The target was 1-deoxy-D-xylulose-5-phosphate synthase, or possibly one domain of it, with the sequence: MPDRIMYVQLKTGYDLDRGPSWVGWVRFSKTWKTAYFHGRTLRRWPGMFDANFFDADSGEEFWLSGPKRDRTDGRYSRQQPEVDEDAREAYEAFLQGGSLPGKERG

The starting design was a 78-residue minibinder: MSKLEQLKKDVVEYSERVKNAKGRKEVYAIAQELADKWKDDPELKEVAEALFIQWFIGLPELPNEATVDEFAKEFLGQ

Here is the predicted structure of the unmutated complex.
């Protein structure tokens, strides 16, 4: 199962990218249609521009994307994400011009 | 040309278009075009959907010919 450091934002209940957001390790299924993050099971939702995954248990909508070096991960907000401890070193190196690590299952 | 070779050719072309896209809406439209092209192929449909998702979630490395080989190996046992 591939692991990637991602920007993750909760969309349900918020406007203009003001929802809580994170940068952290996301684990994807082999087909990339399911993502696991912070104990949530997120399933692909291909029909929306502002949300691309939804929580299978709660129905809450999320936006998942690769992080941006210019820290403009929110389209309408400059609110900065909470960076998970186990991703912080790699993310900070990425912001300084480094590459983000990736992992593959096996 | 085999179907797999055609898909590789498509991926190279489509990743270039995604690289030059002007926002999420255009990326989605480009990615959906590829998914639609292959939707009726029972063998390569799932490979094409996985490629769609790579563009869709905006990972730093865009899919290329090697990505197609990786997905074909994983999904089709090749």
């Amino acid at each position: 199962m591939p692991d990637r450091i991602m920007y993750v934002q909760l969309k349900t209940g918020y406007d203009l990218d003001r929802g809580p957001s994170w940068v952290g390790w996301v684990r994807f299924s082999k087909t990339w249609k399911t993502a696991y993050f912070h104990g949530r099971t997120l399933r692909r939702w291909p029909g929306m521009f502002d949300a691309n995954f939804f929580d299978a248990d709660s129905g809450e909508e999320f936006w998942l994307s690769g992080p941006k070096r210019d820290r403009t991960d929110g389209r309408y907000s400059r609110q900065q994400p909470e960076v998970d401890e186990d991703a912080r070193e790699a993310y900070e190196a990425f912001l300084q011009g480094g590459s983000l690590p990736g992992k593959e299952r096996g | 040309m085999s179907k797999l070779e055609q898909l590789k050719k498509d991926v190279v072309e489509y990743s270039e278009r995604v690289k030059n896209a002007k926002g999420r809406k255009e990326v989605y439209a480009i990615a959906q075009e590829l998914a639609d092209k292959w939707k009726d192929d029972p063998e390569l449909k799932e490979v094409a959907e996985a490629l769609f998702i790579q563009w869709f979630i905006g990972l730093p490395e865009l899919p290329n010919e090697a990505t197609v080989d990786e997905f074909a190996k994983e999904f089709l046992g090749q």

The site on the target combined strand residues, including Met6, Phe28, Arg44 and Trp63, with loop residues, including Lys30, Thr31, Trp32, Lys33 and Gly66. The binder faced it with helices 2, 3 and 4 and the loop after helix 3. All structures, and the effect of every substitution on binding, were computed predictions rather than measurements.

The first trial evaluated Ile57→Leu with Leu62→Pro, and the result was a looser predicted binder than the starting design. Ile57, in helix 3, had lain against target Met6, Phe28, Trp32 and Phe53, whereas loop residue Leu62 had made no consistent contact. The variant could not be placed reliably on the target, so neither substitution could be singled out.

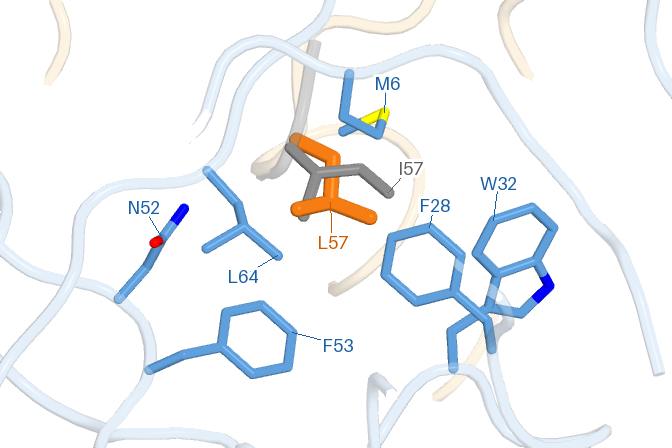
Ile57→Leu, with the old side chain in gray, the new one in orange, and target residues including Met6, Phe28 and Trp32 in blue. These views use one predicted model apiece and draw its polar contacts as dashes; the description keeps to bonds found in a majority of the models.

Following Ile53→Val and Glu74→Tyr, predicted affinity decreased relative to the starting design. Ile53 in helix 3 had contacted target Trp32, Lys33 and Arg44, and Glu74 in helix 4 had rested on target Lys30. Either a smaller hydrophobic side chain or the loss of an acid beside a lysine could have been costly, but the variant's position was too uncertain to tell.

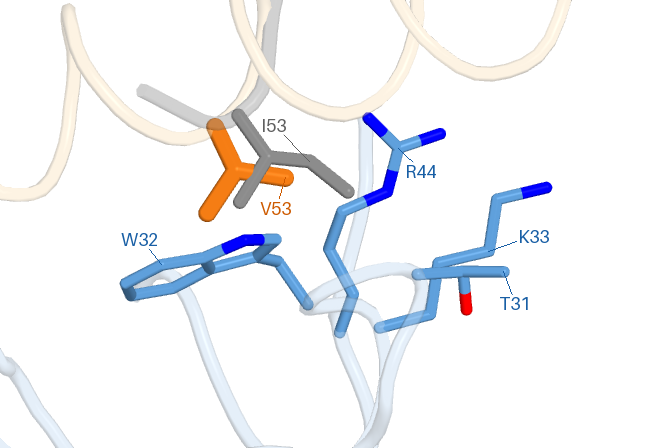
Ile53→Val beside target Thr31, Trp32, Lys33 and Arg44.

For predicted binding, Phe56→Glu in helix 3 was highly beneficial. The phenylalanine had leaned on target Asn52, while the glutamate formed a salt bridge with target Arg44. This charge pairing probably outweighed the packing lost between binder Ile53 and target Lys33, and between binder Ile57 and target Phe53. The variant became the running best.

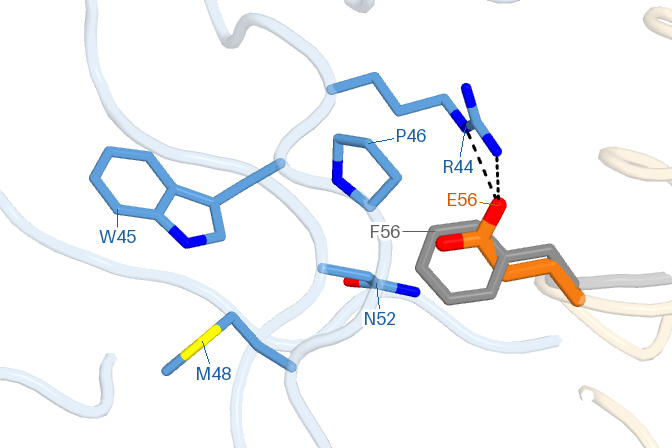
Phe56→Glu with target Arg44, Trp45, Pro46, Met48 and Asn52.

Under Ile57→Leu alone, modelled binding was essentially unaffected. Leucine kept the contacts with target Met6 and Trp32 and the backbone hydrogen bond to Gly66, and it also reached Phe28 and Leu64. This hydrophobic patch seemed to accept either isomer, and the running best retained isoleucine.

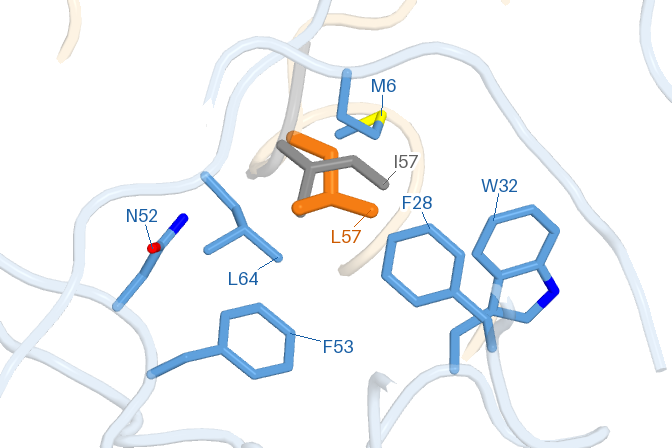
Ile57→Leu among target Met6, Phe28, Trp32 and Leu64.

With Leu59→Thr in place, the binder was predicted to underperform the running best. From the loop after helix 3, leucine had covered target Arg4, Met6 and Trp32. Threonine only grazed target Gly66, and binder Ile57 lost its contact with Trp32 as well. The side chain was probably too short and polar for this surface, and it was not kept.

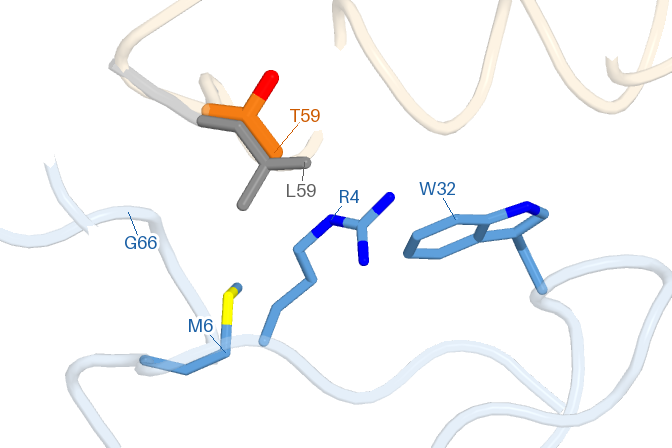
Leu59→Thr near target Arg4, Met6, Trp32 and Gly66.

In the variant carrying Glu56→Gln and Ile57→Asn, predicted recognition of the target was far poorer than in the running best. No dependable binding arrangement emerged, and the pair was dropped. It removed both the charge that had paired with target Arg44 and the hydrophobic group that had met target Met6 and Trp32. Either loss could plausibly explain the decline.

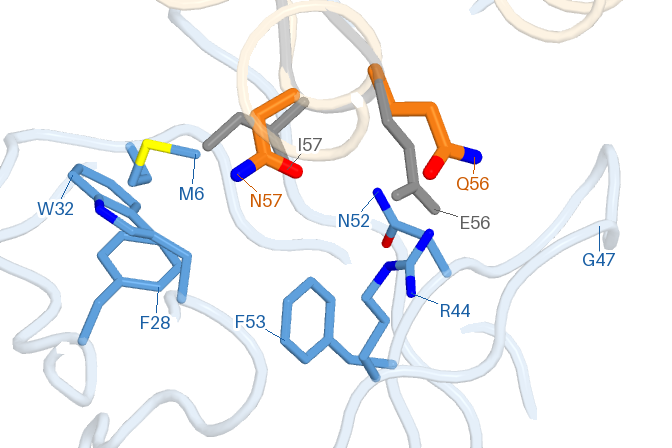
Glu56→Gln and Ile57→Asn laid onto the earlier design's pose, with target Met6, Phe28, Trp32 and Arg44.

The next trial evaluated Arg24→Val in helix 2, which gave a much looser predicted binder than the running best. Arginine had hydrogen-bonded to the backbone of target Phe49 and lain against target Trp63 and Arg75, despite the latter's like charge. Valine merely brushed Trp63, and binder Tyr28 left target Gly47. Reach and hydrogen bonding appeared to matter here, and arginine stayed.

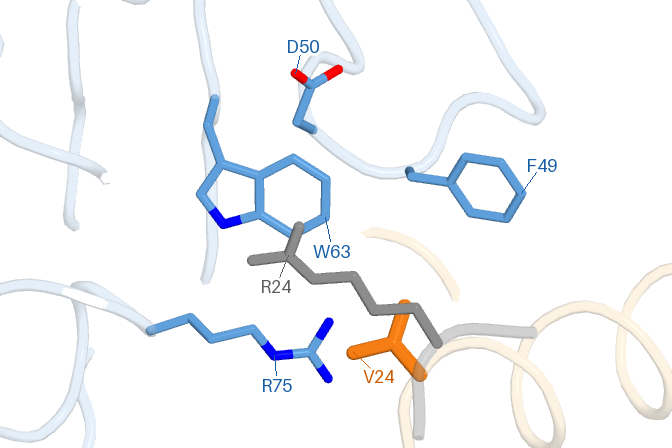
Arg24→Val with target Phe49, Asp50, Trp63 and Arg75.

Following Glu49→Lys in helix 3, computed affinity fell sharply from that of the running best. A salt bridge with target Lys33 gave way to two neighbouring positive charges. Repulsion was the likely cause, and renewed packing of binder Ile53 against that lysine did not compensate. Glutamate was retained.

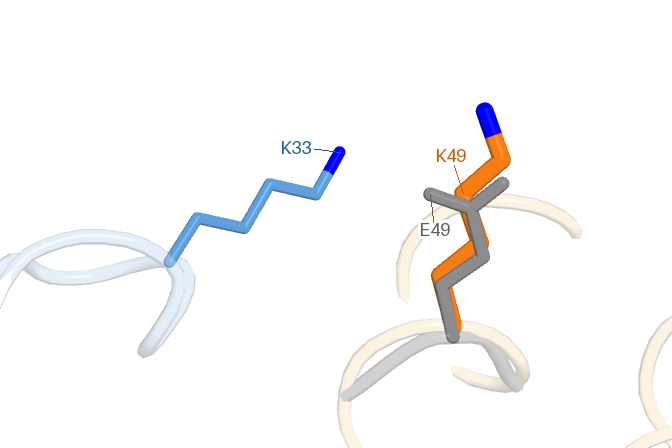
Glu49→Lys beside target Lys33.

As far as predicted binding went, Leu59→Phe was neutral. The ring preserved contact with target Arg4, Met6 and Trp32 and added Phe28, while binder Ile57 shifted from target Met6 and Trp32 to Phe53 and Ser65. The larger hydrophobic residue seemed to redistribute the packing without net gain, so Leu59 remained.

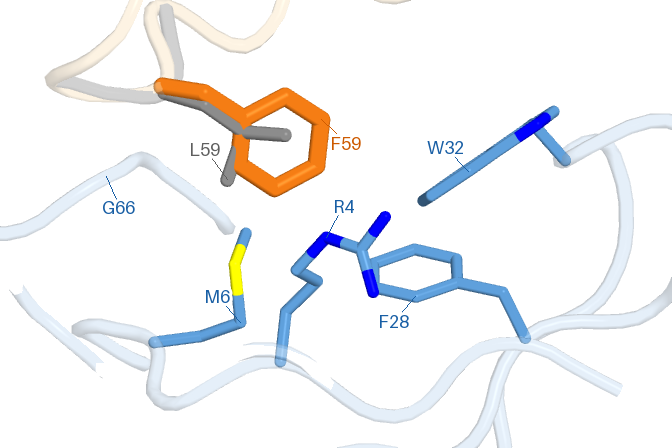
Leu59→Phe among target Arg4, Met6, Phe28 and Trp32.

Under Arg24→Glu with Phe75→Met, modelled binding was worse. Glu24 lacked arginine's hydrogen bond to target Phe49 and scarcely reached target Trp63. In helix 4, Met75 held target Thr31 but not Lys30, both of which phenylalanine had contacted. Binder Tyr28, Ile57 and Pro60 also lost packing. The cost could not be divided between the substitutions, and neither was kept.

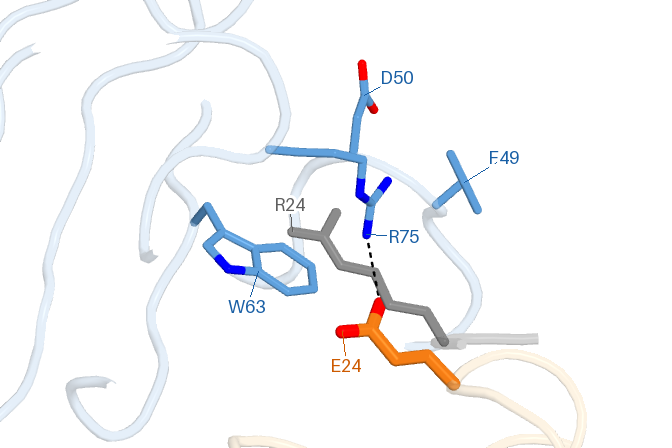
Arg24→Glu with target Phe49, Asp50, Trp63 and Arg75.

With Tyr28→Lys in helix 2, the binder was expected to fall short of the running best. The tyrosine had rested against target Gly47, whereas lysine only skimmed Gly47 and Met48, and binder Arg24 lost its hydrogen bond to target Phe49. The ring may have helped seat this helix, and it was retained.

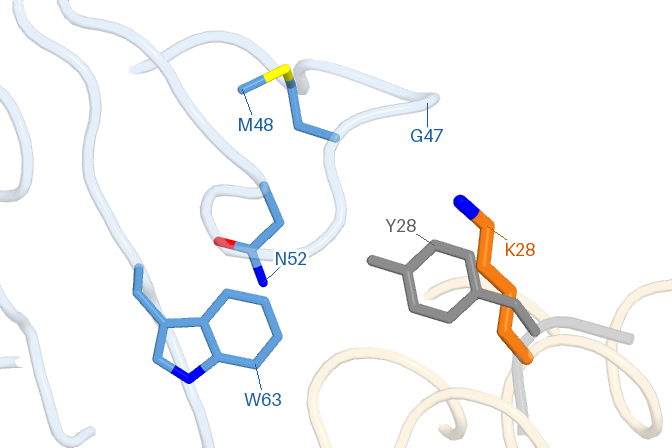
Tyr28→Lys near target Gly47, Met48, Asn52 and Trp63.

In the Gln54→Met variant, predicted recognition was poorer than in the running best. Both side chains met target Trp32 from helix 3, and the only contact lost was between binder Tyr28 and target Gly47. The contacts offered no clear explanation, and Gln54 stayed.

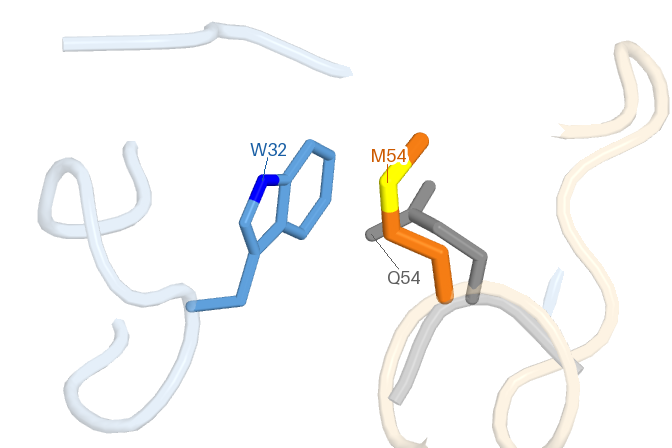
Gln54→Met beside target Trp32.

Phe52→Lys and Ile57→Leu were evaluated together, yielding a tighter predicted binder that became the running best. Leu57 again added target Phe28 and Leu64 to its contacts. Since that substitution alone had been neutral in the same background, the gain pointed to Lys52 in helix 3, by itself or in combination. The contacts did not explain it: lysine put a like charge near target Arg44, which phenylalanine had hardly touched. Binder Ile53 regained target Lys33, but binder Glu49 lost its salt bridge to that residue.

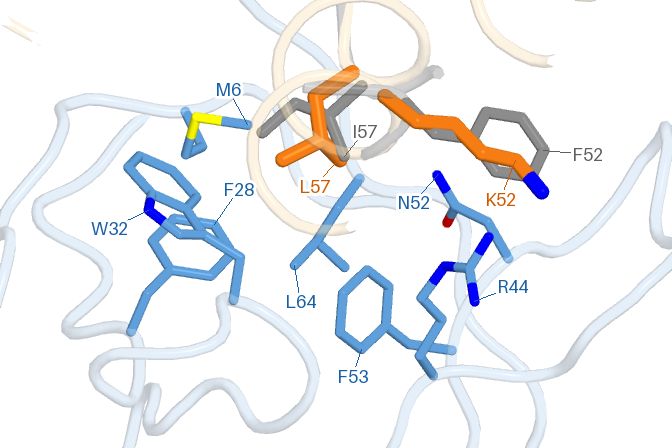
Phe52→Lys and Ile57→Leu with target Met6, Phe28, Trp32, Arg44 and Leu64.

Following Glu74→Asp and Phe75→Ile in helix 4, predicted affinity increased, and both were carried forward. Asp74 stayed against target Lys30 without glutamate's salt bridge, and Ile75 kept target Thr31 while giving up Lys30. Elsewhere, binder Arg24 gained packing against target Phe49. Smaller side chains may have let the binder settle differently, but the local contacts did not account for the improvement.

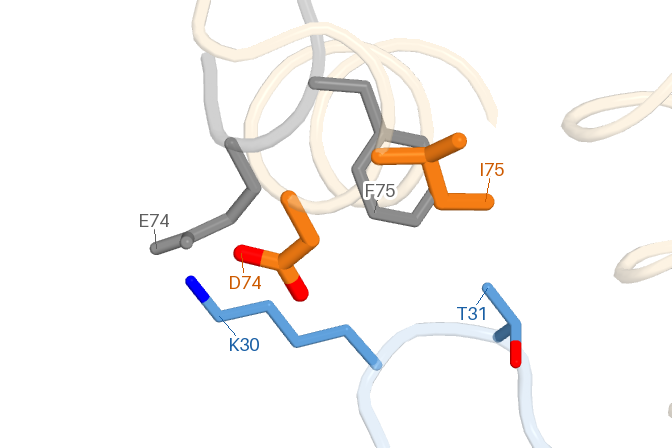
Glu74→Asp and Phe75→Ile beside target Lys30 and Thr31.

For modelled binding, Leu57→Val with Phe71→Arg was strongly detrimental. Val57 kept target Met6 and the backbone bond to Gly66 but no longer reached Phe28 or Trp32. In helix 4, position 71 exchanged packing on target Trp32 for a salt bridge with target Glu104. Thinner hydrophobic cover around Trp32 was a plausible joint cause, and the pair was discarded.

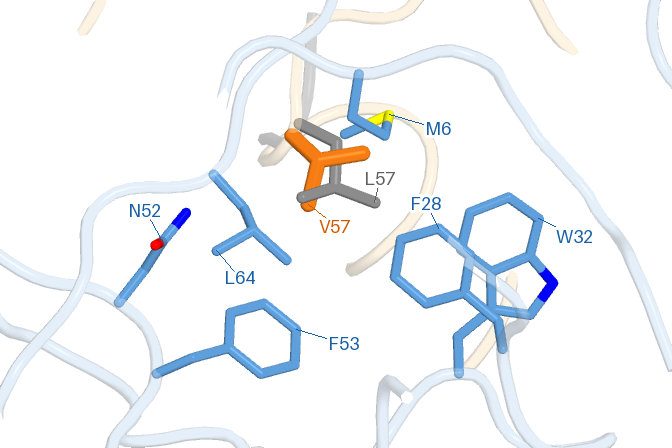
Leu57→Val among target Met6, Phe28, Trp32 and Leu64.

Under Phe71→Leu, predicted binding was better, and the variant became the running best. Leucine made only glancing contact with target Lys30 and Trp32, where phenylalanine had pressed against Trp32. Binder Leu57 gained target Leu64 and binder Pro60 gained target Pro67, although binder Leu59 lost target Arg4. The benefit may therefore have come from a closer fit elsewhere in the interface.

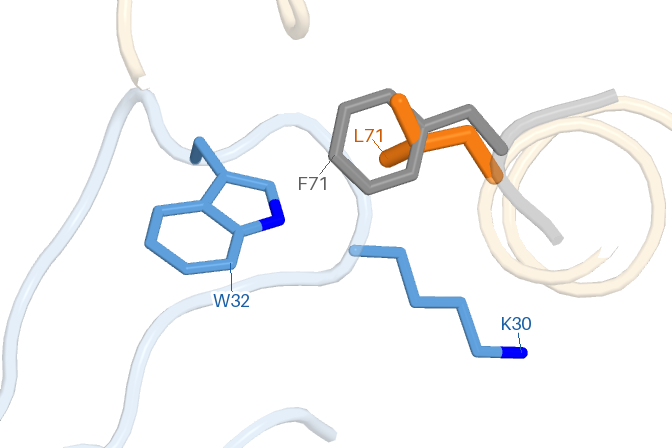
Phe71→Leu near target Lys30 and Trp32.

With Tyr28→Met and Ile75→Gln in place, the design was predicted to bind less well than the running best. Tyr28 had only brushed target Trp63, and methionine found no lasting partner. Ile75 had sat against target Thr31, whereas glutamine just grazed Lys30 and Thr31. Losing that nonpolar contact may have mattered, though it was not tested separately. Neither substitution was adopted.

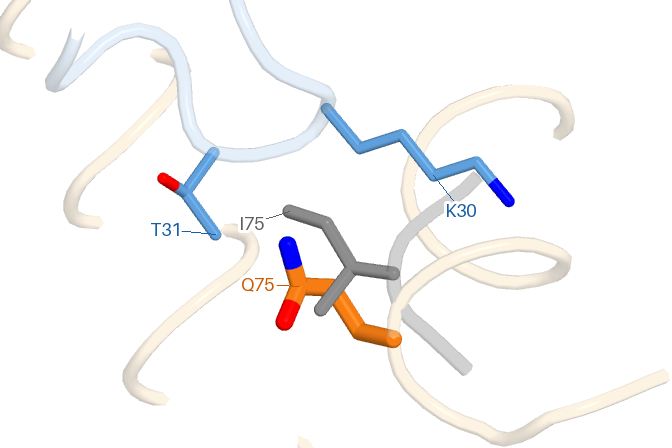
Ile75→Gln beside target Lys30 and Thr31.

In the Arg24→Gln variant, computed recognition about equalled that of the running best. Arginine had lain on target Trp63, close to the like charge of target Arg75. Glutamine instead hydrogen-bonded to Arg75 and to the backbone of target Phe49. A positive charge thus seemed dispensable when the side chain could still reach the target and donate a hydrogen bond. The running best was unchanged.

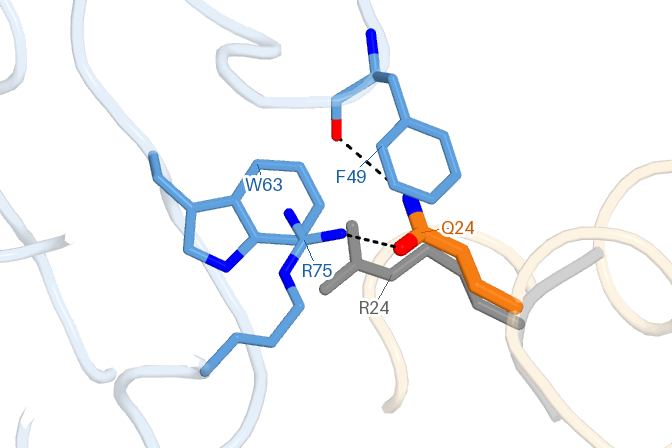
Arg24→Gln with target Phe49, Trp63 and Arg75.

The best design overall carried Phe52→Lys, Phe56→Glu, Ile57→Leu, Phe71→Leu, Glu74→Asp and Phe75→Ile. It was predicted to bind far better than the starting design, with a confidently modelled interface, and had the sequence: MSKLEQLKKDVVEYSERVKNAKGRKEVYAIAQELADKWKDDPELKEVAEALKIQWELGLPELPNEATVDELAKDILGQ

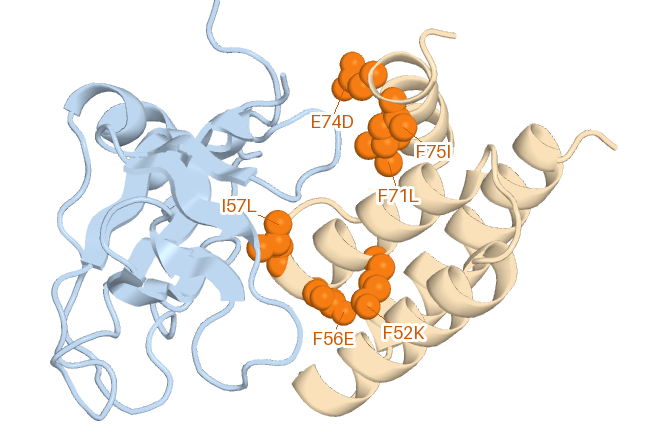
The final complex, with the target in pale blue, the binder in pale orange, and side chains that differ from the start as orange spheres.

Taken together, the predictions favored a binder that covered the target's hydrophobic patch at Met6, Phe28 and Trp32 with helix 3 and the following loop. Leucine or isoleucine suited binder position 57, whose backbone bonded to target Gly66, and leucine or phenylalanine suited position 59. Binder Ile53 and Gln54 flanked target Trp32, while binder Pro60 met target Pro67, Phe94 and Leu100. Beside this patch, the predictions favored acids facing basic target residues. Binder Glu56 gave the one large gain, and in the best design it and Glu49 paired with target Arg44, while binder Glu46 paired with target Lys33.

At the binder's edges, the predictions favored a long hydrogen-bond donor, arginine or glutamine, at position 24, tyrosine over lysine at 28, leucine over phenylalanine at 71, and Asp74 together with Ile75. They disfavored valine at 24, methionine at 54, threonine at 59 and lysine at 49, as well as the paired substitutions that put a smaller or polar residue at 57. Positive charge had to be judged by position, since Lys52 was favored alongside Leu57 despite lying near target Arg44.